# Side-chain swaps in a minibinder against a ParB-like nuclease domain protein

A tryptophan sits on one of the helices of our target, a ParB-like nuclease domain protein from Caudoviricetes. The mostly helical site around it mixes alanines and larger hydrophobic residues with polar and charged ones, and an 85-residue minibinder faces it with its first and third helices.

Target sequence: MNSMRLDELMSQYRPGSRTDWWLWSDEFQDLWSRQPDYMAKLLADINANGIHDPICLGTDGRIWDGHHRIAIATALGFQRVPVE

Starting binder sequence: SEEEEIDRQIEEGKAELKKVLIKSAGVIIKAASGEPVDMELARSLYKALSKLRAHFGEMAKKRPAMEAYFETVVQLAETIRKILQ

Folding the sequences together gives this model.
């Protein structure tokens, strides 16, 4: 399983399914404000078990799957995340 | 140097945020499931989140990358505040 530095991932990729103006800070605000219960549950799971499902990197320079995992990895101070 | 002090303050804030996040997740999960919430804990977490909000607000002025941490703290504080109502 491949991994990538979280800071490099966020600098090289943009959130998927969003306008070009949408920053990672906008994405994190949206995730936490709209889904606080889900984010809390996922945070508890990742803190206990780590990230098992890799972040899906898009060939278009966008993230295709894993936005919630990225937000939680950031909040928990992960250095690297699994990617595919 | 000034840059080293800013970096040190950021790392101190991140360490405190991690502890507060884990405890906050527990409170939020209990509230969402209808289980009894430890209200003294929720109040203490709100106070800690308020201090972290101010801390990361200041760090974001010096390092734009800290805006994500600031927004995370803001949203967690609001969620805990709603539980305390």
């Amino acid at each position: 399983m491949n991994s990538m530095r979280l800071d490099e991932l966020m600098s090289q990729y943009r959130p998927g399914s969003r306008t070009d103006w949408w920053l990672w800070s906008d994405e994190f605000q949206d995730l936490w404000s709209r889904q606080p219960d889900y984010m809390a549950k996922l945070l508890a799971d990742i803190n206990a078990n780590g990230i098992h499902d890799p972040i899906c990197l898009g060939t278009d320079g966008r993230i295709w799957d894993g936005h919630h995992r990225i937000a939680i990895a950031t909040a928990l101070g992960f250095q690297r995340v699994p990617v595919e | 140097s000034e840059e080293e002090e800013i970096d040190r303050q950021i790392e101190e804030g991140k360490a405190e945020l991690k502890k507060v996040l884990i405890k906050s997740a527990g409170v939020i999960i209990k509230a969402a499931s209808g289980e009894p919430v430890d209200m003294e804990l929720a109040r203490s977490l709100y106070k800690a989140l308020s201090k972290l909000r101010a801390h990361f607000g200041e760090m974001a002025k010096k390092r734009p990358a800290m805006e994500a941490y600031f927004e995370t703290v803001v949203q967690l504080a609001e969620t805990i505040r709603k539980i305390l109502q």

All structures and binding outcomes here are computational estimates, and none has been measured.

In the starting model, binder helix 1 runs along target Asp37, Ala40, Lys41, Leu43 and Asn47 and reaches Ala75. Helix 3 covers the tryptophan, target Trp32, along with Ser25, Phe28, Gln29 and Thr74. Each step swaps binder residues in the baseline, the best design so far, and is judged against it.

## Step 1: Ile29Val

Swapping Ile29 for valine in helix 1 lowers predicted affinity. The isoleucine rests against target Ala40 and Lys41, whereas the variant cannot be placed reliably on the target. Valine keeps the branching but is a carbon shorter, so reach may matter here.

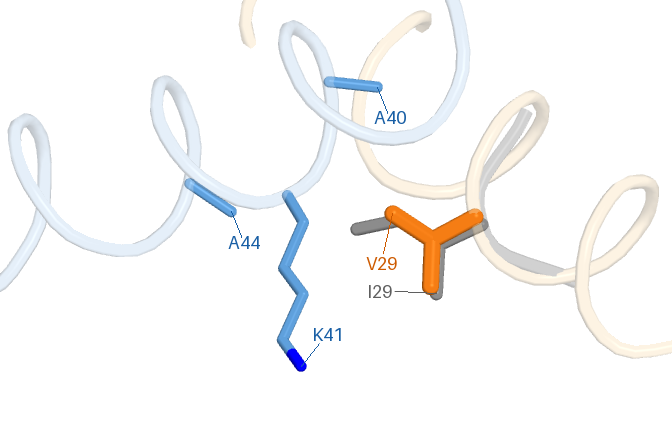
Ile29Val laid onto the earlier design's pose, with the old side chain gray, the new one orange and target Ala40, Lys41 and Ala44 blue. Throughout, dashed lines are the polar contacts of just the one model drawn; the text goes by what most predictions agree on, which may be fewer bonds.

## Step 2: Leu21Glu and Ile22Trp

Leu21Glu and Ile22Trp, neighbours in helix 1, together rank lower. In the baseline, Leu21 touches target Leu43 and Ala75, and Ile22 touches target Asn47. The variant has no dependable binding geometry. A carboxylate beside hydrophobic side chains could be costly, as could a bulky indole, but the pair does not separate these effects.

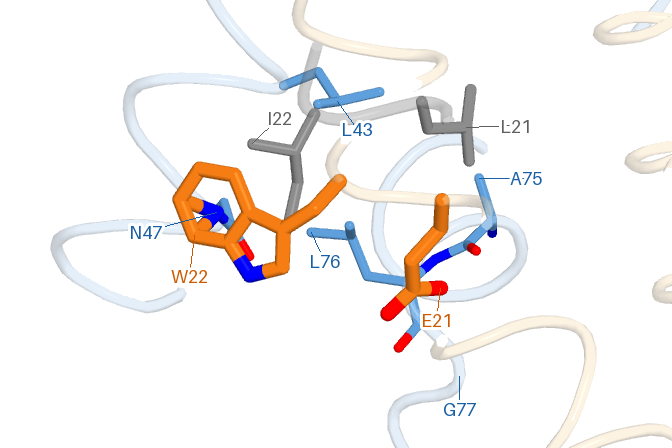
Leu21Glu and Ile22Trp with target Leu43, Asn47, Ala75 and Leu76.

## Step 3: Ile22Thr

With Ile22Thr alone, computed binding goes down. Isoleucine lies against target Asn47, but with threonine the binder's placement becomes uncertain. Although asparagine is polar, this position seems to benefit more from hydrocarbon bulk than from a small hydroxyl-bearing side chain.

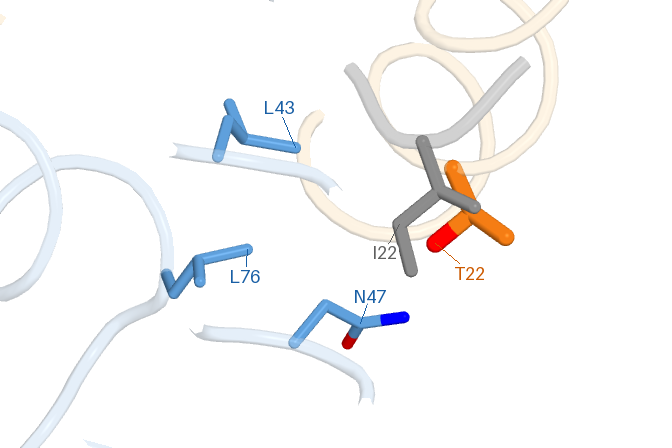
Ile22Thr overlaid on the earlier pose, near target Leu43, Asn47 and Leu76.

## Step 4: Ala25Asn and Ile29Glu

The helix 1 pair Ala25Asn and Ile29Glu gives a predicted loss. Both original residues meet target Ala40, and Ile29 also meets target Lys41. One might expect glutamate to pair with that lysine, but no trustworthy complex emerges. Surrounding an alanine methyl with polar groups probably costs hydration for little return, though either swap could be responsible.

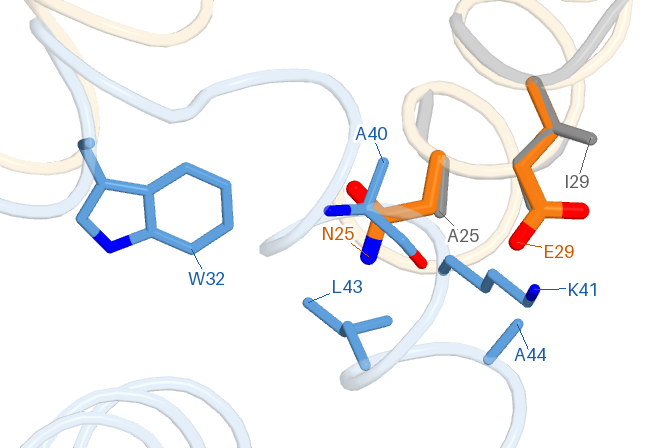
Ala25Asn and Ile29Glu on the earlier pose, with target Trp32, Ala40, Lys41, Leu43 and Ala44.

## Step 5: Ala68Leu and Leu76Ile

Ala68Leu and Leu76Ile in helix 3 bring a large predicted gain, and both enter the baseline. Binder Ala68 reaches only target Phe28, while leucine extends across Met10, Trp24, Ser25 and Phe28. Methionine and aromatic rings are natural partners for an aliphatic side chain, so better filling of this patch is a plausible explanation. Binder residue 76 stays against target Trp32.

Elsewhere, binder Lys18 and Ile22 pick up target Leu76, and binder Thr79 meets target Pro36. Binder Tyr69 loses its hydrogen bond to the backbone of target Thr74. This step alone cannot divide the credit between the swaps.

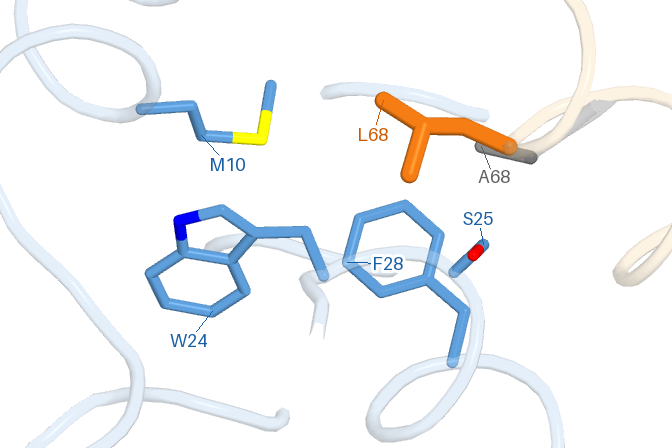
Ala68Leu with target Met10, Trp24, Ser25 and Phe28.

## Step 6: Lys18Pro and Ala32Leu

Combining Lys18Pro with Ala32Leu sends computed binding sharply down. In the baseline, Lys18 leans on target Leu76 and Ala32 on target Asp37; the variant's contacts are too uncertain to read. Proline lacks the amide hydrogen needed for helical hydrogen bonding and may distort helix 1, while leucine may crowd the aspartate.

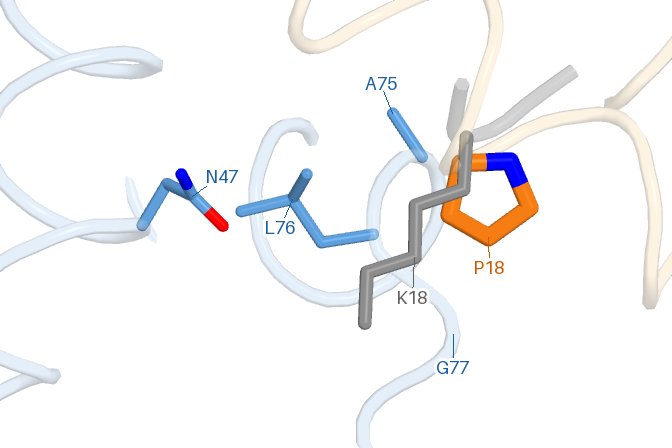
Lys18Pro with target Asn47, Ala75, Leu76 and Gly77.

## Step 7: Ile29Gln and Gln75Ile

The variant carrying Ile29Gln and Gln75Ile ranks far lower. It alters both binding helices, replacing the isoleucine on target Ala40 and Lys41 and the glutamine across target Gln29, Trp32 and Ser33. No convincing arrangement is predicted. The loss fits the earlier results at binder position 29, but the helix 3 swap may contribute too.

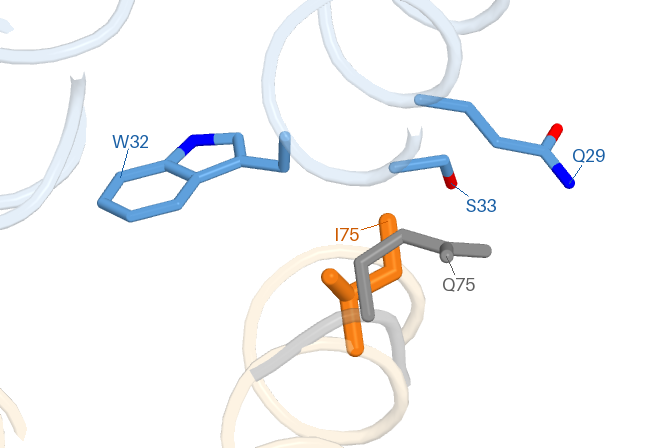
Gln75Ile with target Gln29, Trp32 and Ser33.

## Step 8: Ser33Asp

With Ser33Asp in helix 1, predicted affinity is much higher, and the swap is carried forward. Serine has no consistent contact with the target, whereas aspartate forms a salt bridge with target Lys41. That charge pair is the likely source of the gain. It recruits an idle position while leaving binder Ile29 in place against the same lysine.

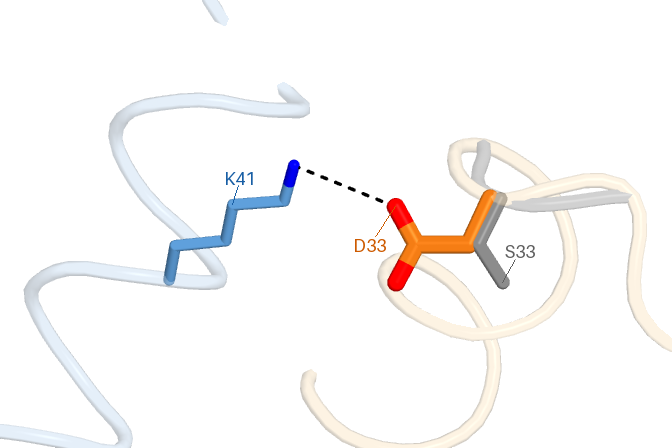
Ser33Asp beside target Lys41.

## Step 9: Lys18Pro and Ala25Trp

Lys18Pro with Ala25Trp produces a large predicted loss. The baseline sets Lys18 against target Leu76 and Ala25 against target Ala40, but the variant finds no well-defined position. An alanine-to-alanine contact implies closely spaced helices, probably with little room for an indole. Proline is again a suspect, so we cannot single out the tryptophan.

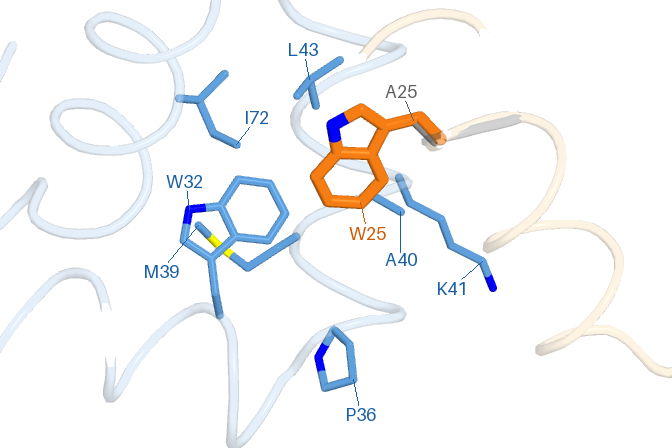
Ala25Trp superimposed on the earlier pose, among target residues including Trp32, Pro36, Ala40 and Leu43.

## Step 10: Ile22Arg and Ala25Arg

After Ile22Arg and Ala25Arg, predicted affinity is far lower. Binder Ile22 normally covers target Asn47 and Leu76, and binder Ala25 faces target Ala40. There is no reliable model of the new contacts. Long, charged side chains may overfill this stretch, and nearby target Lys41 could add repulsion.

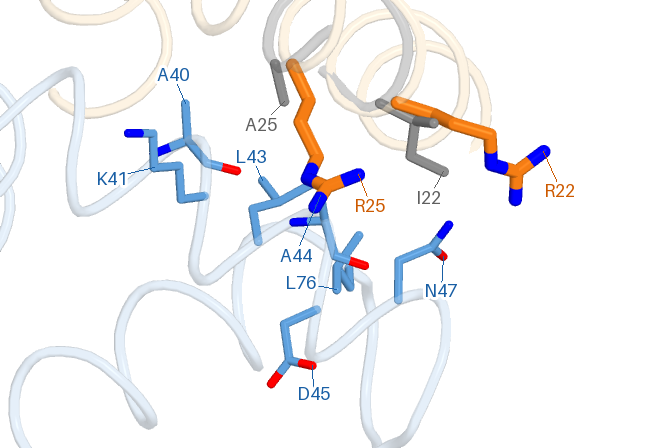
Ile22Arg and Ala25Arg laid onto the earlier pose, with target residues including Ala40, Lys41, Asn47 and Leu76.

## Step 11: Leu68Ala

Leu68Ala, which restores the starting residue, ranks lower, so leucine stays. Alanine keeps target Phe28 but gives up Met10, Trp24 and Ser25. Binder Glu71 now touches target Ser25, and binder Gln75 leaves target Ser33. Because binder Ile76 is retained, this isolates a contribution from Leu68, probably through hydrophobic burial. It does not show that leucine supplies the whole gain in step 5.

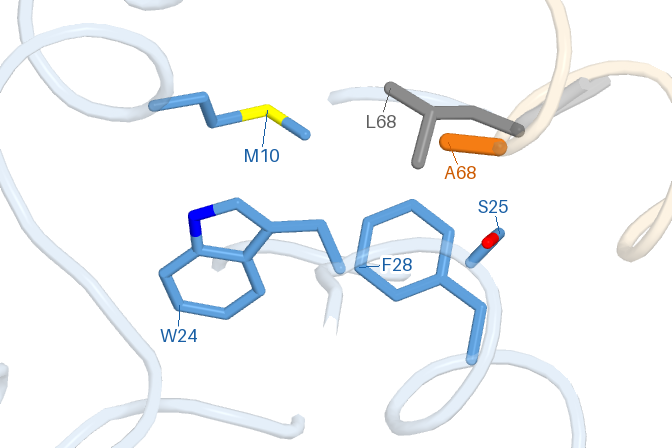
Leu68Ala with target Met10, Trp24, Ser25 and Phe28.

## Step 12: Ala25Val

Ala25Val leaves computed binding about the same, and the baseline keeps alanine. Valine holds the contact with target Ala40 and adds target Leu43, so there is room for a slightly larger nonpolar group. Its weaker preference for helices may offset the extra contact.

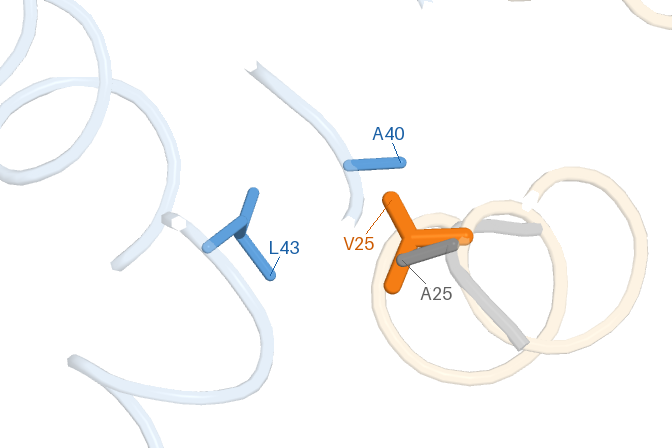
Ala25Val with target Ala40 and Leu43.

## Step 13: Leu21Ala

With Leu21Ala, computed binding goes up, and this becomes the baseline. Before the swap, Leu21 rests on target Ala75; the alanine only grazes Ala75 and Leu43. Meanwhile binder Ala25 gains target Leu43, binder Thr72 shifts from target Trp32 to Ala75, and binder Gln75 loses target Ser33. Removing bulk may let the helices settle more comfortably, though the contacts do not clearly explain the gain.

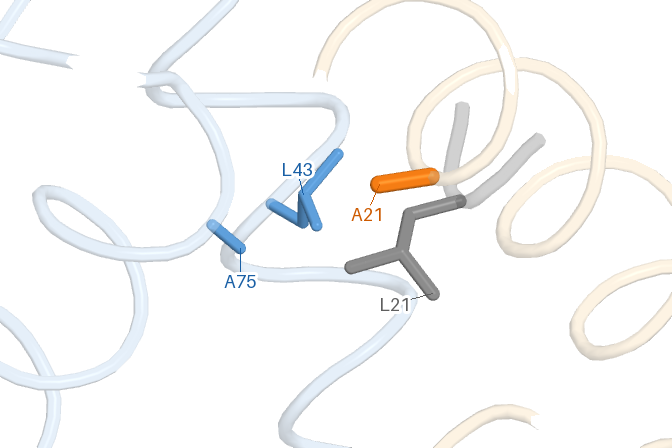
Leu21Ala with target Leu43 and Ala75.

## Step 14: Glu71Lys

Glu71Lys reverses a charge on helix 3 and ranks about level, so it is not kept. Glutamate touches target Gln29; lysine keeps that contact, adds a hydrogen bond to it and reaches target Ser25. The neighbouring contacts that shift in step 13 shift back. The position appears to have little preference between the two charges.

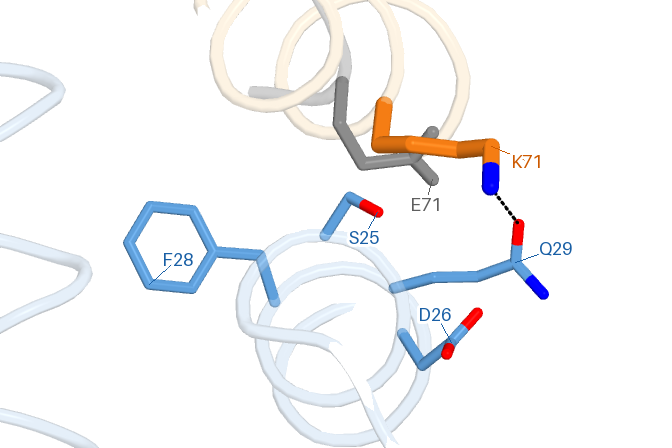
Glu71Lys with target Ser25, Asp26, Phe28 and Gln29.

## Step 15: Ile76Met

Replacing binder Ile76 with methionine leaves predicted affinity essentially unchanged, and isoleucine stays. Both side chains lie against target Trp32, which binder Thr72 also regains in the variant. The broad indole surface seems to accept either a branched or a flexible hydrophobic partner.

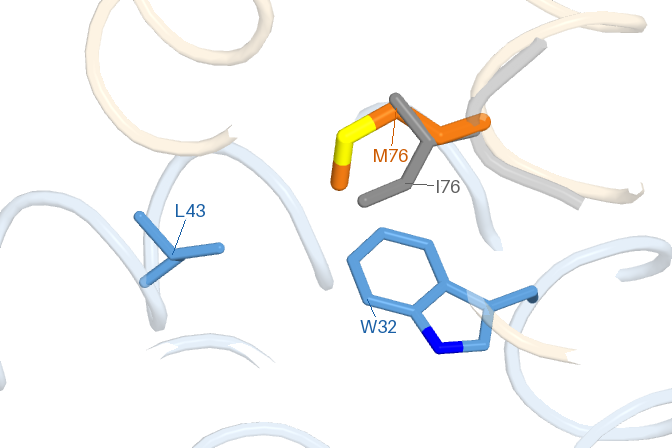
Ile76Met with target Trp32 and Leu43.

## Step 16: Gln75Tyr

Gln75Tyr gives neither a clear predicted gain nor a loss, and is not carried forward. Tyrosine meets target Gln29 and Trp32 just as glutamine does, while binder Glu71 gains a hydrogen bond to target Ser25. The ring is accommodated but apparently offers nothing over the amide.

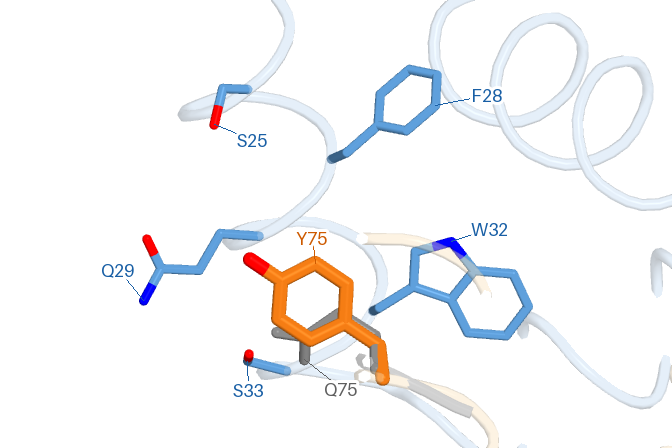
Gln75Tyr with target Ser25, Phe28, Gln29, Trp32 and Ser33.

## Step 17: Lys18Arg

With Lys18Arg, computed binding holds roughly steady, and lysine remains. Arginine preserves the contact with target Leu76 and adds a hydrogen bond to target Asn47. Both residues carry a positive charge on a long stem, which may be why they are interchangeable. A new hydrogen bond can be worth little when it replaces one to water.

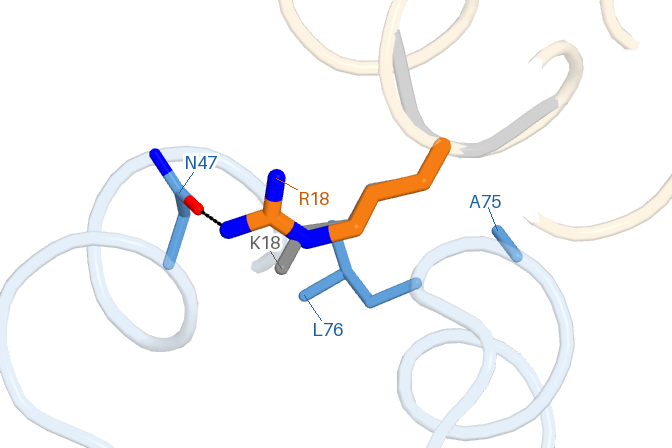
Lys18Arg with target Asn47, Ala75 and Leu76.

## Step 18: Lys18Leu

Lys18Leu ranks far lower and is set aside. Leucine touches target Leu76 just as lysine does, so the contacts do not explain the drop. Taken with the arginine result, it suggests that length or a positively charged tip matters here, even though the target neighbour is hydrophobic.

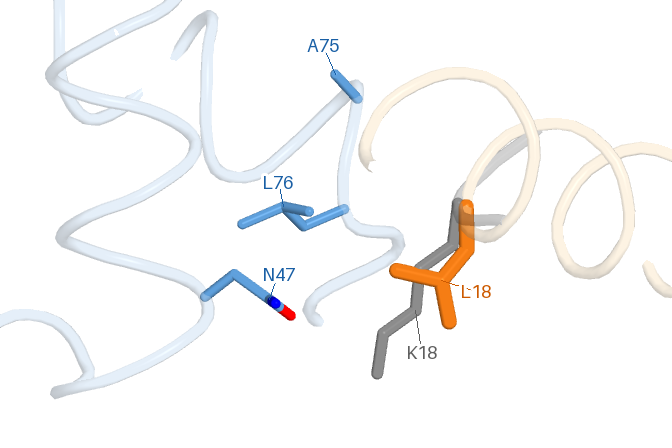
Lys18Leu with target Asn47, Ala75 and Leu76.

## Step 19: Glu67His

Glu67His in helix 3 makes no appreciable difference to predicted affinity, and glutamate stays. Either side chain merely brushes target Ser25, consistent with a rim position that contributes little.

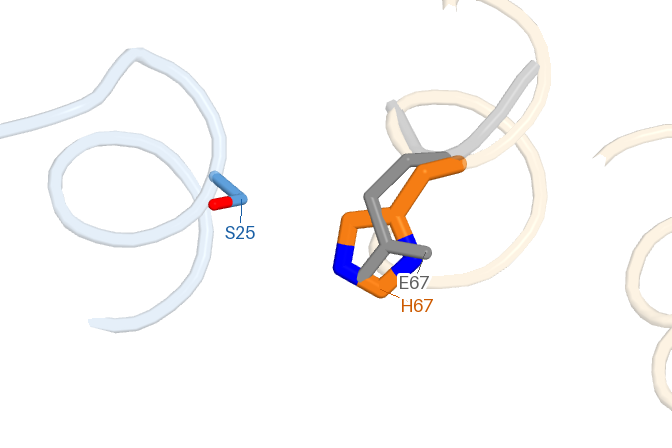
Glu67His beside target Ser25.

## The design with Leu21Ala, Ser33Asp, Ala68Leu and Leu76Ile

The best design overall is the baseline set in step 13. It ranks far higher than the start, and its interface is predicted with confidence.

Final binder sequence: SEEEEIDRQIEEGKAELKKVAIKSAGVIIKAADGEPVDMELARSLYKALSKLRAHFGEMAKKRPAMELYFETVVQIAETIRKILQ

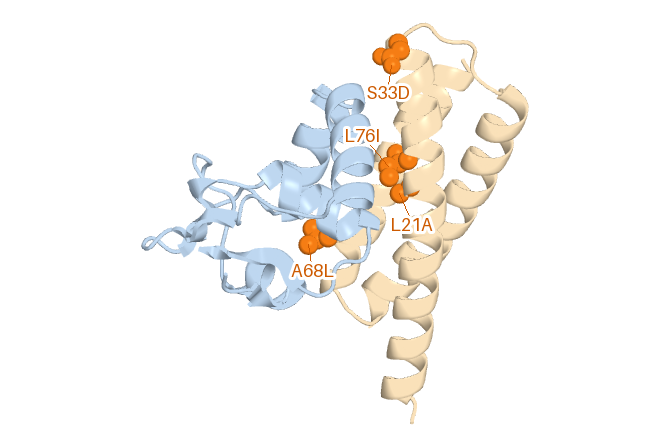
The whole final complex, with the target pale blue, the binder pale orange and the side chains that differ from the start as orange spheres.

## What this target wants from a binder

On binder helix 3, the predictions favor leucine over alanine at position 68, reaching across target Met10, Trp24, Ser25 and Phe28. Target Trp32 is covered about equally well by isoleucine or methionine at binder position 76, and by glutamine or tyrosine at 75. Binder positions 67 and 71 also tolerate the alternatives tried.

On helix 1, they favor a close nonpolar fit with a charge toward each end. That means alanine at 21, alanine or valine at 25, isoleucine at 22 against target Asn47 and Leu76, and isoleucine at 29 against target Ala40 and Lys41. At one end, aspartate at binder position 33 pairs with target Lys41. At the other, lysine or arginine at binder position 18 lies against target Leu76.

The predictions disfavor leucine at binder position 18 and the smaller replacements tried at 22 and 29. Proline within helix 1, and charged, polar or very bulky residues along its nonpolar face, also look worth avoiding, although that evidence comes largely from paired swaps. Extra contacts alone do not ensure higher predicted affinity: the variants that rank highest appear to match side-chain size and charge to each patch of the target.